Interviewer: The target is a cyclic nucleotide-binding domain-containing protein from Pseudomonadota.

Target sequence: MTRLIINSFIYSAALLMIPLEKIIVLNKVPLFAMLKTEDLHMISTIATEEAYEGGHVLFYEGDIGDKLFIIVSGAVTILKNKDGVEVPLITLKENEILGELALFDAETRTATARCTGPCTFLVIERNDIEQLAHEYPAIAFGFIKALMSRMRGMINNKK

Starting minibinder: MRELTEEEKRKIRQAARELREIAKARRETGGRVSWELVNRKGLEAVNYMVKNNITVEEAAVVLQ

The two are predicted to dock like this:
């Protein structure tokens, strides 16, 4: 509660996204890019905004994942523990998504995610997007299309 | 991706301005302006885009 109140103060001072701006951000993320505009609007209604300073850890390797994050601004480094040492694997940037495994798998986080500098995010909770996909099956089919497109790209192994 | 007409550009910009004013009013009134109103006005903008075959990418360029 106390940490959330502090973050809420920073959050309300920094982020003023309207539904159309949320839809624009969502549309740039491959997982959501196959959804119709109406479906993107539905997702925008359950997306919340969070902002953090550099060095903030969004989640640790091993945590139970219940949200996904879309980077609106800033960059996030993904780290994995190798023999007691955190090893950076990749840095994600604007319009990239992290923690999306929480949508499809109730497993633990596979890596630690740390903000490199100040970051802002759209955040979607697993339960909210699951409920939405149950109510509107076209959303689930859009996710399937996006995953199939990603799989096709992996088979081509070129980019 | 097509060029939007000047009327379409104006409508998209107007919708964004209206949504910003509603969101500002909600903050200033401590929530008297409901999220339902914000979402309904957002849906109106989306419906306009769908009816006129305006993609999210095209609207993004206008609001850039």
């Amino acid at each position: 509660m106390t940490r959330l109140i502090i973050n809420s103060f920073i959050y309300s001072a920094a982020l003023l996204m309207i539904p159309l701006e949320k839809i624009i951000v969502l549309n740039k993320v491959p997982l959501f890019a196959m959804l119709k505009t109406e479906d993107l609007h539905m997702i925008s209604t359950i997306a919340t905004e969070e902002a953090y300073e550099g060095g903030h850890v969004l989640f640790y390797e091993g945590d139970i994942g219940d949200k996904l994050f879309i980077i609106v601004s800033g960059a996030v480094t993904i780290l994995k523990n190798k023999d007691g040492v955190e090893v950076p694997l990749i840095t994600l940037k604007e319009n990239e998504i992290l923690g999306e495994l929480a949508l499809f798998d109730a497993e633990t986080r596979t890596a630690t995610a740390r903000c490199t500098g100040p970051c802002t995010f759209l955040v979607i909770e697993r339960n909210d997007i699951e409920q939405l996909a149950h109510e509107y099956p076209a959303i689930a089919f859009g996710f399937i299309k996006a995953l199939m497109s990603r799989m096709r790209g992996m088979i081509n192994n070129k980019k | 991706m097509r060029e939007l007409t000047e009327e379409e550009k104006r409508k998209i910009r107007q919708a964004a301005r209206e949504l910003r004013e509603i969101a500002k009013a909600r903050r200033e009134t401590g929530g008297r302006v409901s999220w339902e109103l914000v979402n309904r006005k957002g849906l109106e903008a989306v419906n306009y885009m769908v009816k006129n075959n305006i993609t999210v990418e095209e609207a993004a360029v206008v609001l850039q």

Designer: The structures and outcomes here are computed predictions, not measurements, and real binding may differ.

Interviewer: The first mutation is V46E. The binder's V46, on helix 2, rests against the target's T37, E38 and H41. Frankly, is this bad news for binding?

Designer: Yes, predicted binding suffers badly, and the binder no longer has a reliable placement on the target. Glutamate probably spoils a close nonpolar fit, and its negative charge may also sit poorly beside the target's E38.

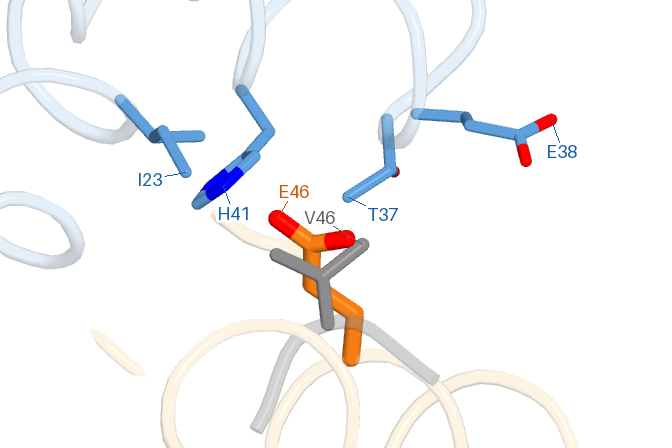
V46E, with the old side chain in gray, the new one in orange, and target residues I23, T37, E38 and H41 in blue. Only one of the repeated predictions is pictured each time, with dashes for its possible hydrogen bonds; the text follows the consensus of the predictions, so the two can differ.

Interviewer: On binder helix 1, L19 touches the target's I18 and P19. Would you tag L19F as better, worse or a tie?

Designer: Worse, by a wide predicted margin. How this variant would dock is uncertain, but I suspect the rigid aromatic ring fits that nonpolar patch less well than leucine does.

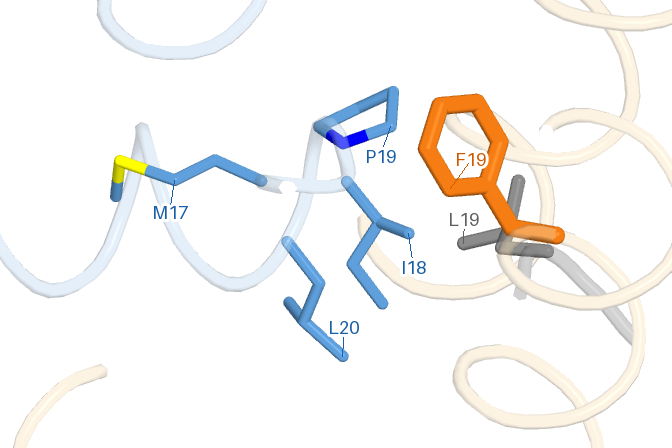
L19F laid onto the earlier design's pose, with target residues M17, I18, P19 and L20.

Interviewer: L43, on binder helix 2, lies against the target's H41. Is L43N harmful or helpful to the complex?

Designer: Harmful, according to the prediction, which gives no dependable bound arrangement. Leucine can cover part of a histidine ring with nonpolar surface, and the polar asparagine probably cannot do the same job.

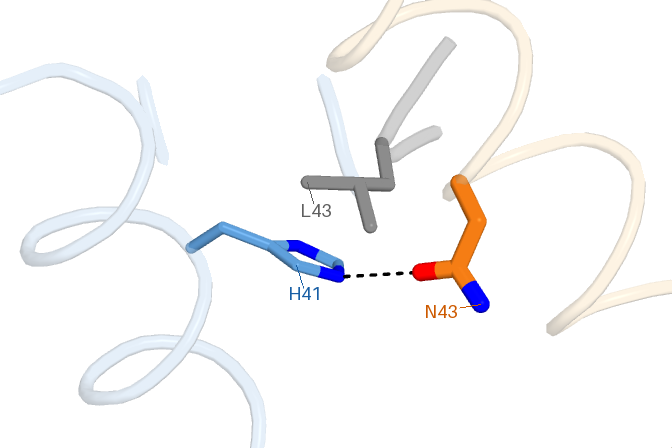
L43N beside target residue H41.

Interviewer: V56, on binder helix 3, nestles among the target's I23, I24, N27 and T37. Judge V56S: does binding drop?

Designer: Yes, predicted binding drops steeply, and the binder's position becomes unclear. Serine is smaller and polar, so it likely leaves the target's isoleucines without a hydrophobic partner.

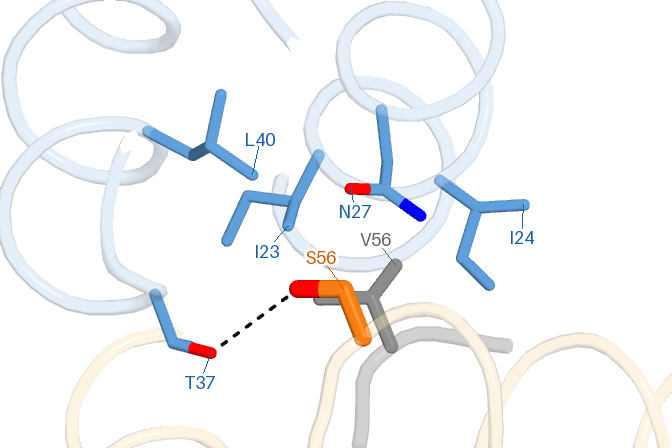
V56S among target residues I23, I24, N27, T37 and L40.

Interviewer: R20, on binder helix 1, leans on the target's I18 and forms a salt bridge with its E21. After R20M, how well does the binder bind?

Designer: Less well than before, the prediction suggests, with no trustworthy docking to inspect. Methionine could mimic arginine's nonpolar stem but cannot pair with a glutamate, so the missing charge is the likely cost.

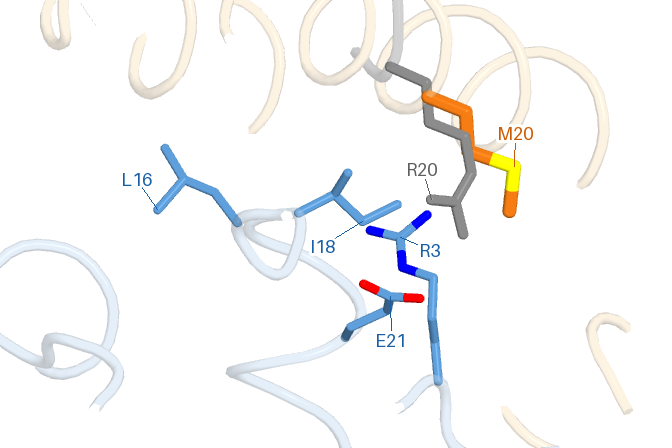
R20M with target residues R3, L16, I18 and E21.

Interviewer: Back to the binder's V46, next to the target's T37, E38 and H41. Plainly put, is V46N bad news?

Designer: Yes, expected binding suffers greatly, and no clear placement emerges. Asparagine is uncharged, so repulsion alone cannot explain both variants here. The shared problem is probably the loss of valine's compact hydrophobic surface.

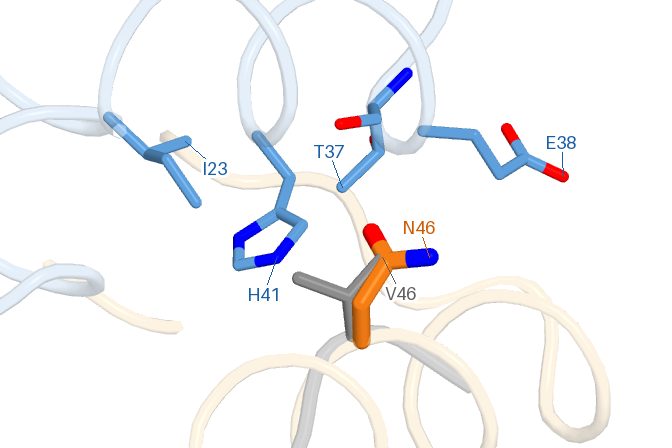
V46N laid onto the earlier design's pose, with target residues I23, T37, E38 and H41.

Interviewer: N39, on binder helix 2, has a backbone hydrogen bond with the target's H41 and touches its T45. Is N39Q better, worse or a tie?

Designer: A predicted tie. Glutamine keeps the T45 contact but loses the hydrogen bond, which suggests that bond is not essential. The starting sequence remains the working design.

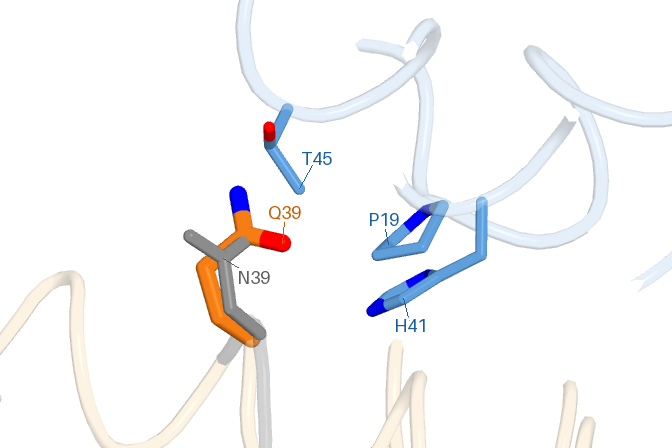
N39Q with target residues P19, H41 and T45.

Interviewer: Next door on the binder, V38 meets the target's P19. Does V38I harm or help the complex?

Designer: It helps predicted binding, and V38I joins the working design. Isoleucine meets the same proline, and its extra carbon may fill the space against the ring more snugly.

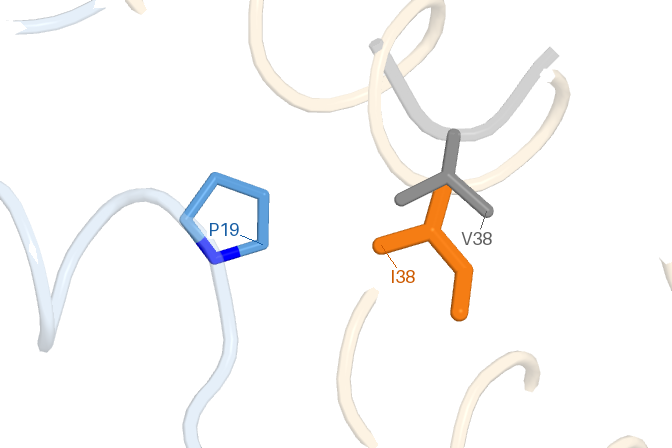
V38I beside target residue P19.

Interviewer: G30 sits in a binder loop, without any lasting contact with the target. Does binding drop with G30L?

Designer: Yes, modelled binding drops sharply. Leucine makes no consistent contact either, so the interface doesn't explain it. Glycine allows backbone angles that other residues resist, and the loop may need them.

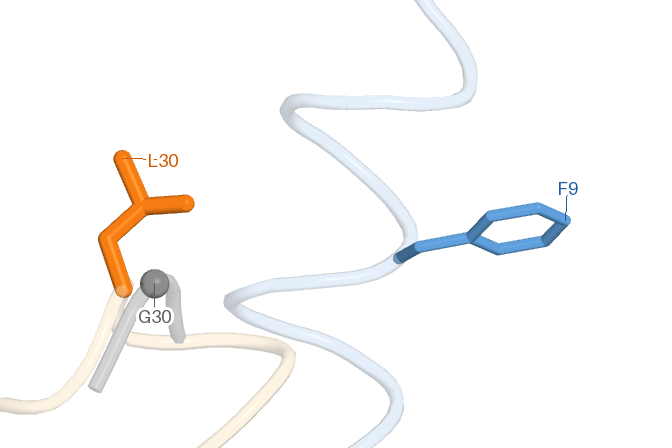
G30L with target residue F9.

Interviewer: In the working design, the binder's L19 touches the target's I18, P19 and L20, while the binder's R26 has no regular partner there. How well does L19Y+R26M bind?

Designer: Probably far less well than before, and the predicted docking is unreliable. The two mutations can't be separated, though trouble with an aromatic ring at position 19 would echo L19F.

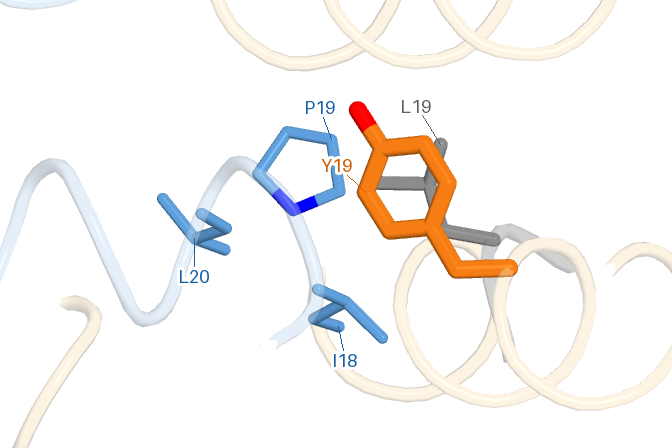
L19Y with target residues I18, P19 and L20.

Interviewer: R27, on binder helix 1, now only grazes the target's A13 and L16, and A45, on binder helix 2, touches the target's L20. Is R27V+A45L harmful or helpful?

Designer: Helpful in the prediction, so both enter the working design. V27 settles against the target's L16, and L45 against its L20. The binder's M49 and A59 also gain contact with L20, while its L19 loses that contact. A fuller hydrophobic cradle around these target leucines may be the reason, but neither mutation can take the credit alone.

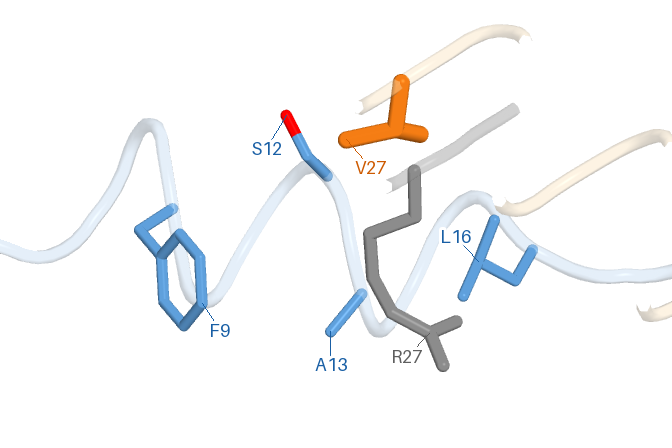
R27V with target residues F9, S12, A13 and L16.

Interviewer: E57, on binder helix 3, hydrogen-bonds to the target's N27. What's your label for E57D: better, worse or tie?

Designer: Tie, as computed, so the working design keeps E57. Aspartate also bonds to N27, suggesting that the shorter side chain still brings its carboxylate close enough.

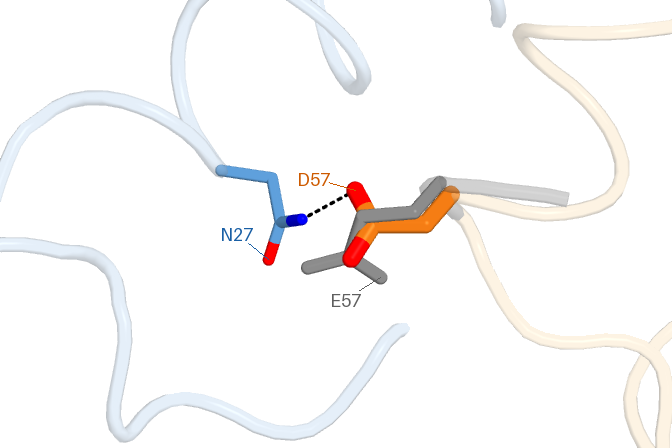
E57D beside target residue N27.

Interviewer: V56W changes the binder valine lying among the target's I23, I24, N27 and T37. Does it harm the complex or help it?

Designer: It is predicted to do severe harm, leaving the binding arrangement unresolved. Tryptophan is probably too large for this hollow. Taken with serine, that suggests size matters here as well as nonpolar character.

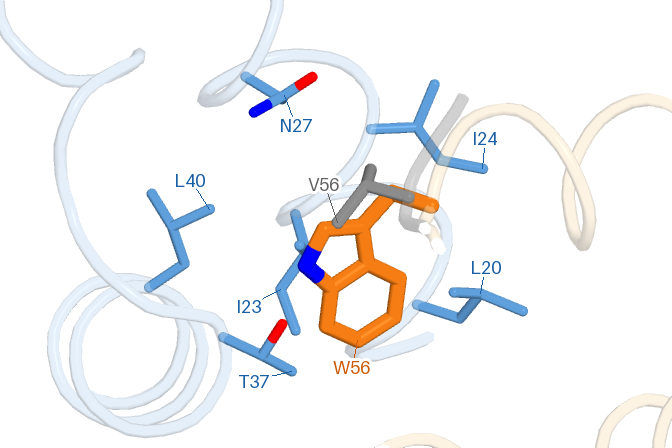
V56W with target residues L20, I23, I24, N27, T37 and L40.

Interviewer: V50, on binder helix 2, sits against the target's E38. Your verdict on V50L: does binding fall?

Designer: Yes, predicted binding falls. Leucine still reaches E38, but the binder's V46 no longer does. The longer side chain may disturb the fit of that neighbor, one helical turn away.

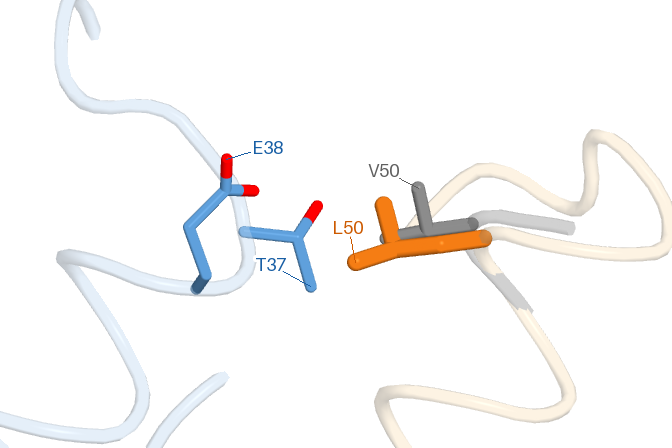
V50L with target residues T37 and E38.

Interviewer: Take the binder's V56 again, with its target partners I23, I24, N27 and T37. How is binding after V56T?

Designer: Expected to be much weaker than before. Threonine keeps the contacts with I23, I24 and N27 and even hydrogen-bonds to T37, so the contacts alone don't explain the loss. It has nearly valine's shape, with a hydroxyl replacing a methyl. Burying that hydroxyl probably costs more than the new bond repays.

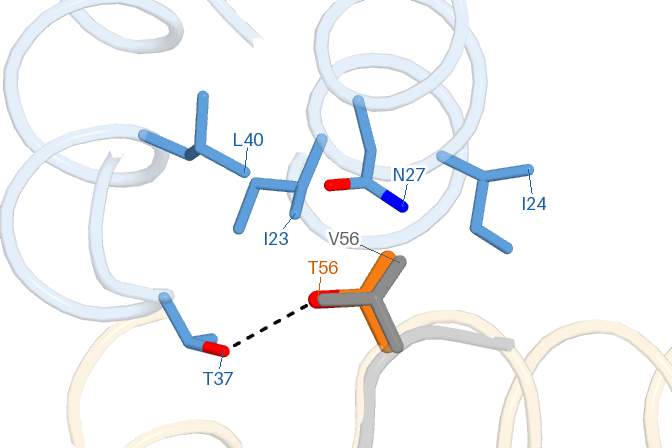
V56T among target residues I23, I24, N27, T37 and L40.

Interviewer: Now L19F is made in the current working design, where the binder's L19 touches the target's I18 and P19. Honestly, is it bad news here?

Designer: Yes, computed binding again suffers heavily. This time phenylalanine has a defined position against the same I18 and P19, so no lost partner accounts for it. The ring may simply fit them less well than leucine.

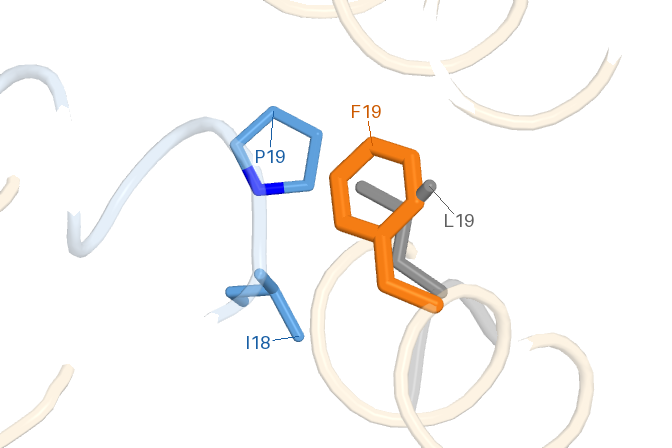
L19F with target residues I18 and P19.

Interviewer: W35, on binder helix 2, has no persistent contact with the target. Would you call W35Q better, worse or a tie?

Designer: Better, by prediction, and it goes into the working design. Glutamine doesn't engage the target either, so contacts offer no explanation. A polar, helix-friendly residue may suit this spot on the binder better than a large aromatic one.

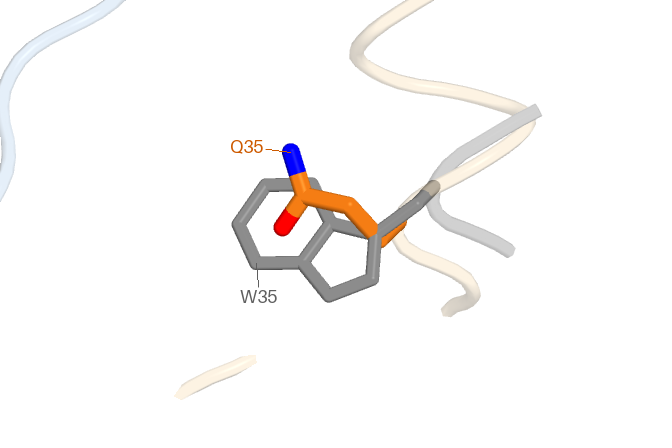
W35Q, with no target residue close enough to be drawn.

Interviewer: Which design comes out best overall?

Designer: The one carrying R27V+W35Q+V38I+A45L. It is predicted to bind far better than the start, and its interface is modelled with confidence.

Final sequence: MRELTEEEKRKIRQAARELREIAKARVETGGRVSQELINRKGLELVNYMVKNNITVEEAAVVLQ

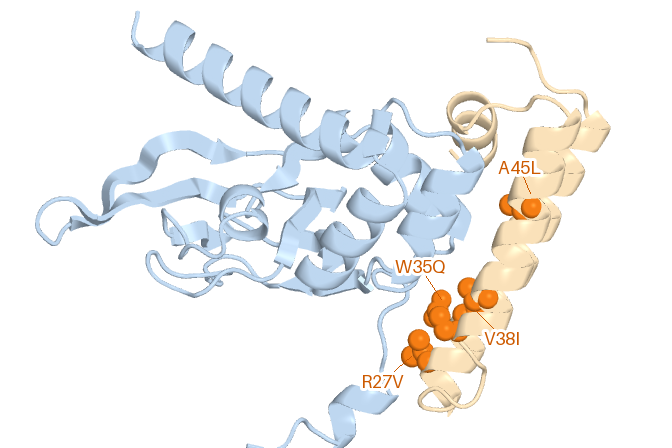
The whole final complex, with the target in pale blue, the binder in pale orange and the side chains that differ from the start as orange spheres.

Interviewer: So what does this target want from a binder?

Designer: The predictions favor closely fitted aliphatic side chains. On the binder, that means valine at 56 against the target's I23 and I24, valine at 46 against its T37, E38 and H41, and leucine at 19 against its I18 and P19. Isoleucine is preferred at 38, leucine at 43 and valine at 50. The binder's V27 and L45, favored as a pair, cover the target's L16 and L20.

Among the polar positions, the predictions favor arginine at 20 for the target's E21. They accept glutamate or aspartate at 57 and asparagine or glutamine at 39. Away from the contacts, they prefer glycine to leucine at 30 and glutamine to tryptophan at 35.

They argue against polar residues at 43, 46 and 56, even one shaped like valine, and against aromatic rings at 19, extra bulk at 50 or 56, and removing the charge at 20.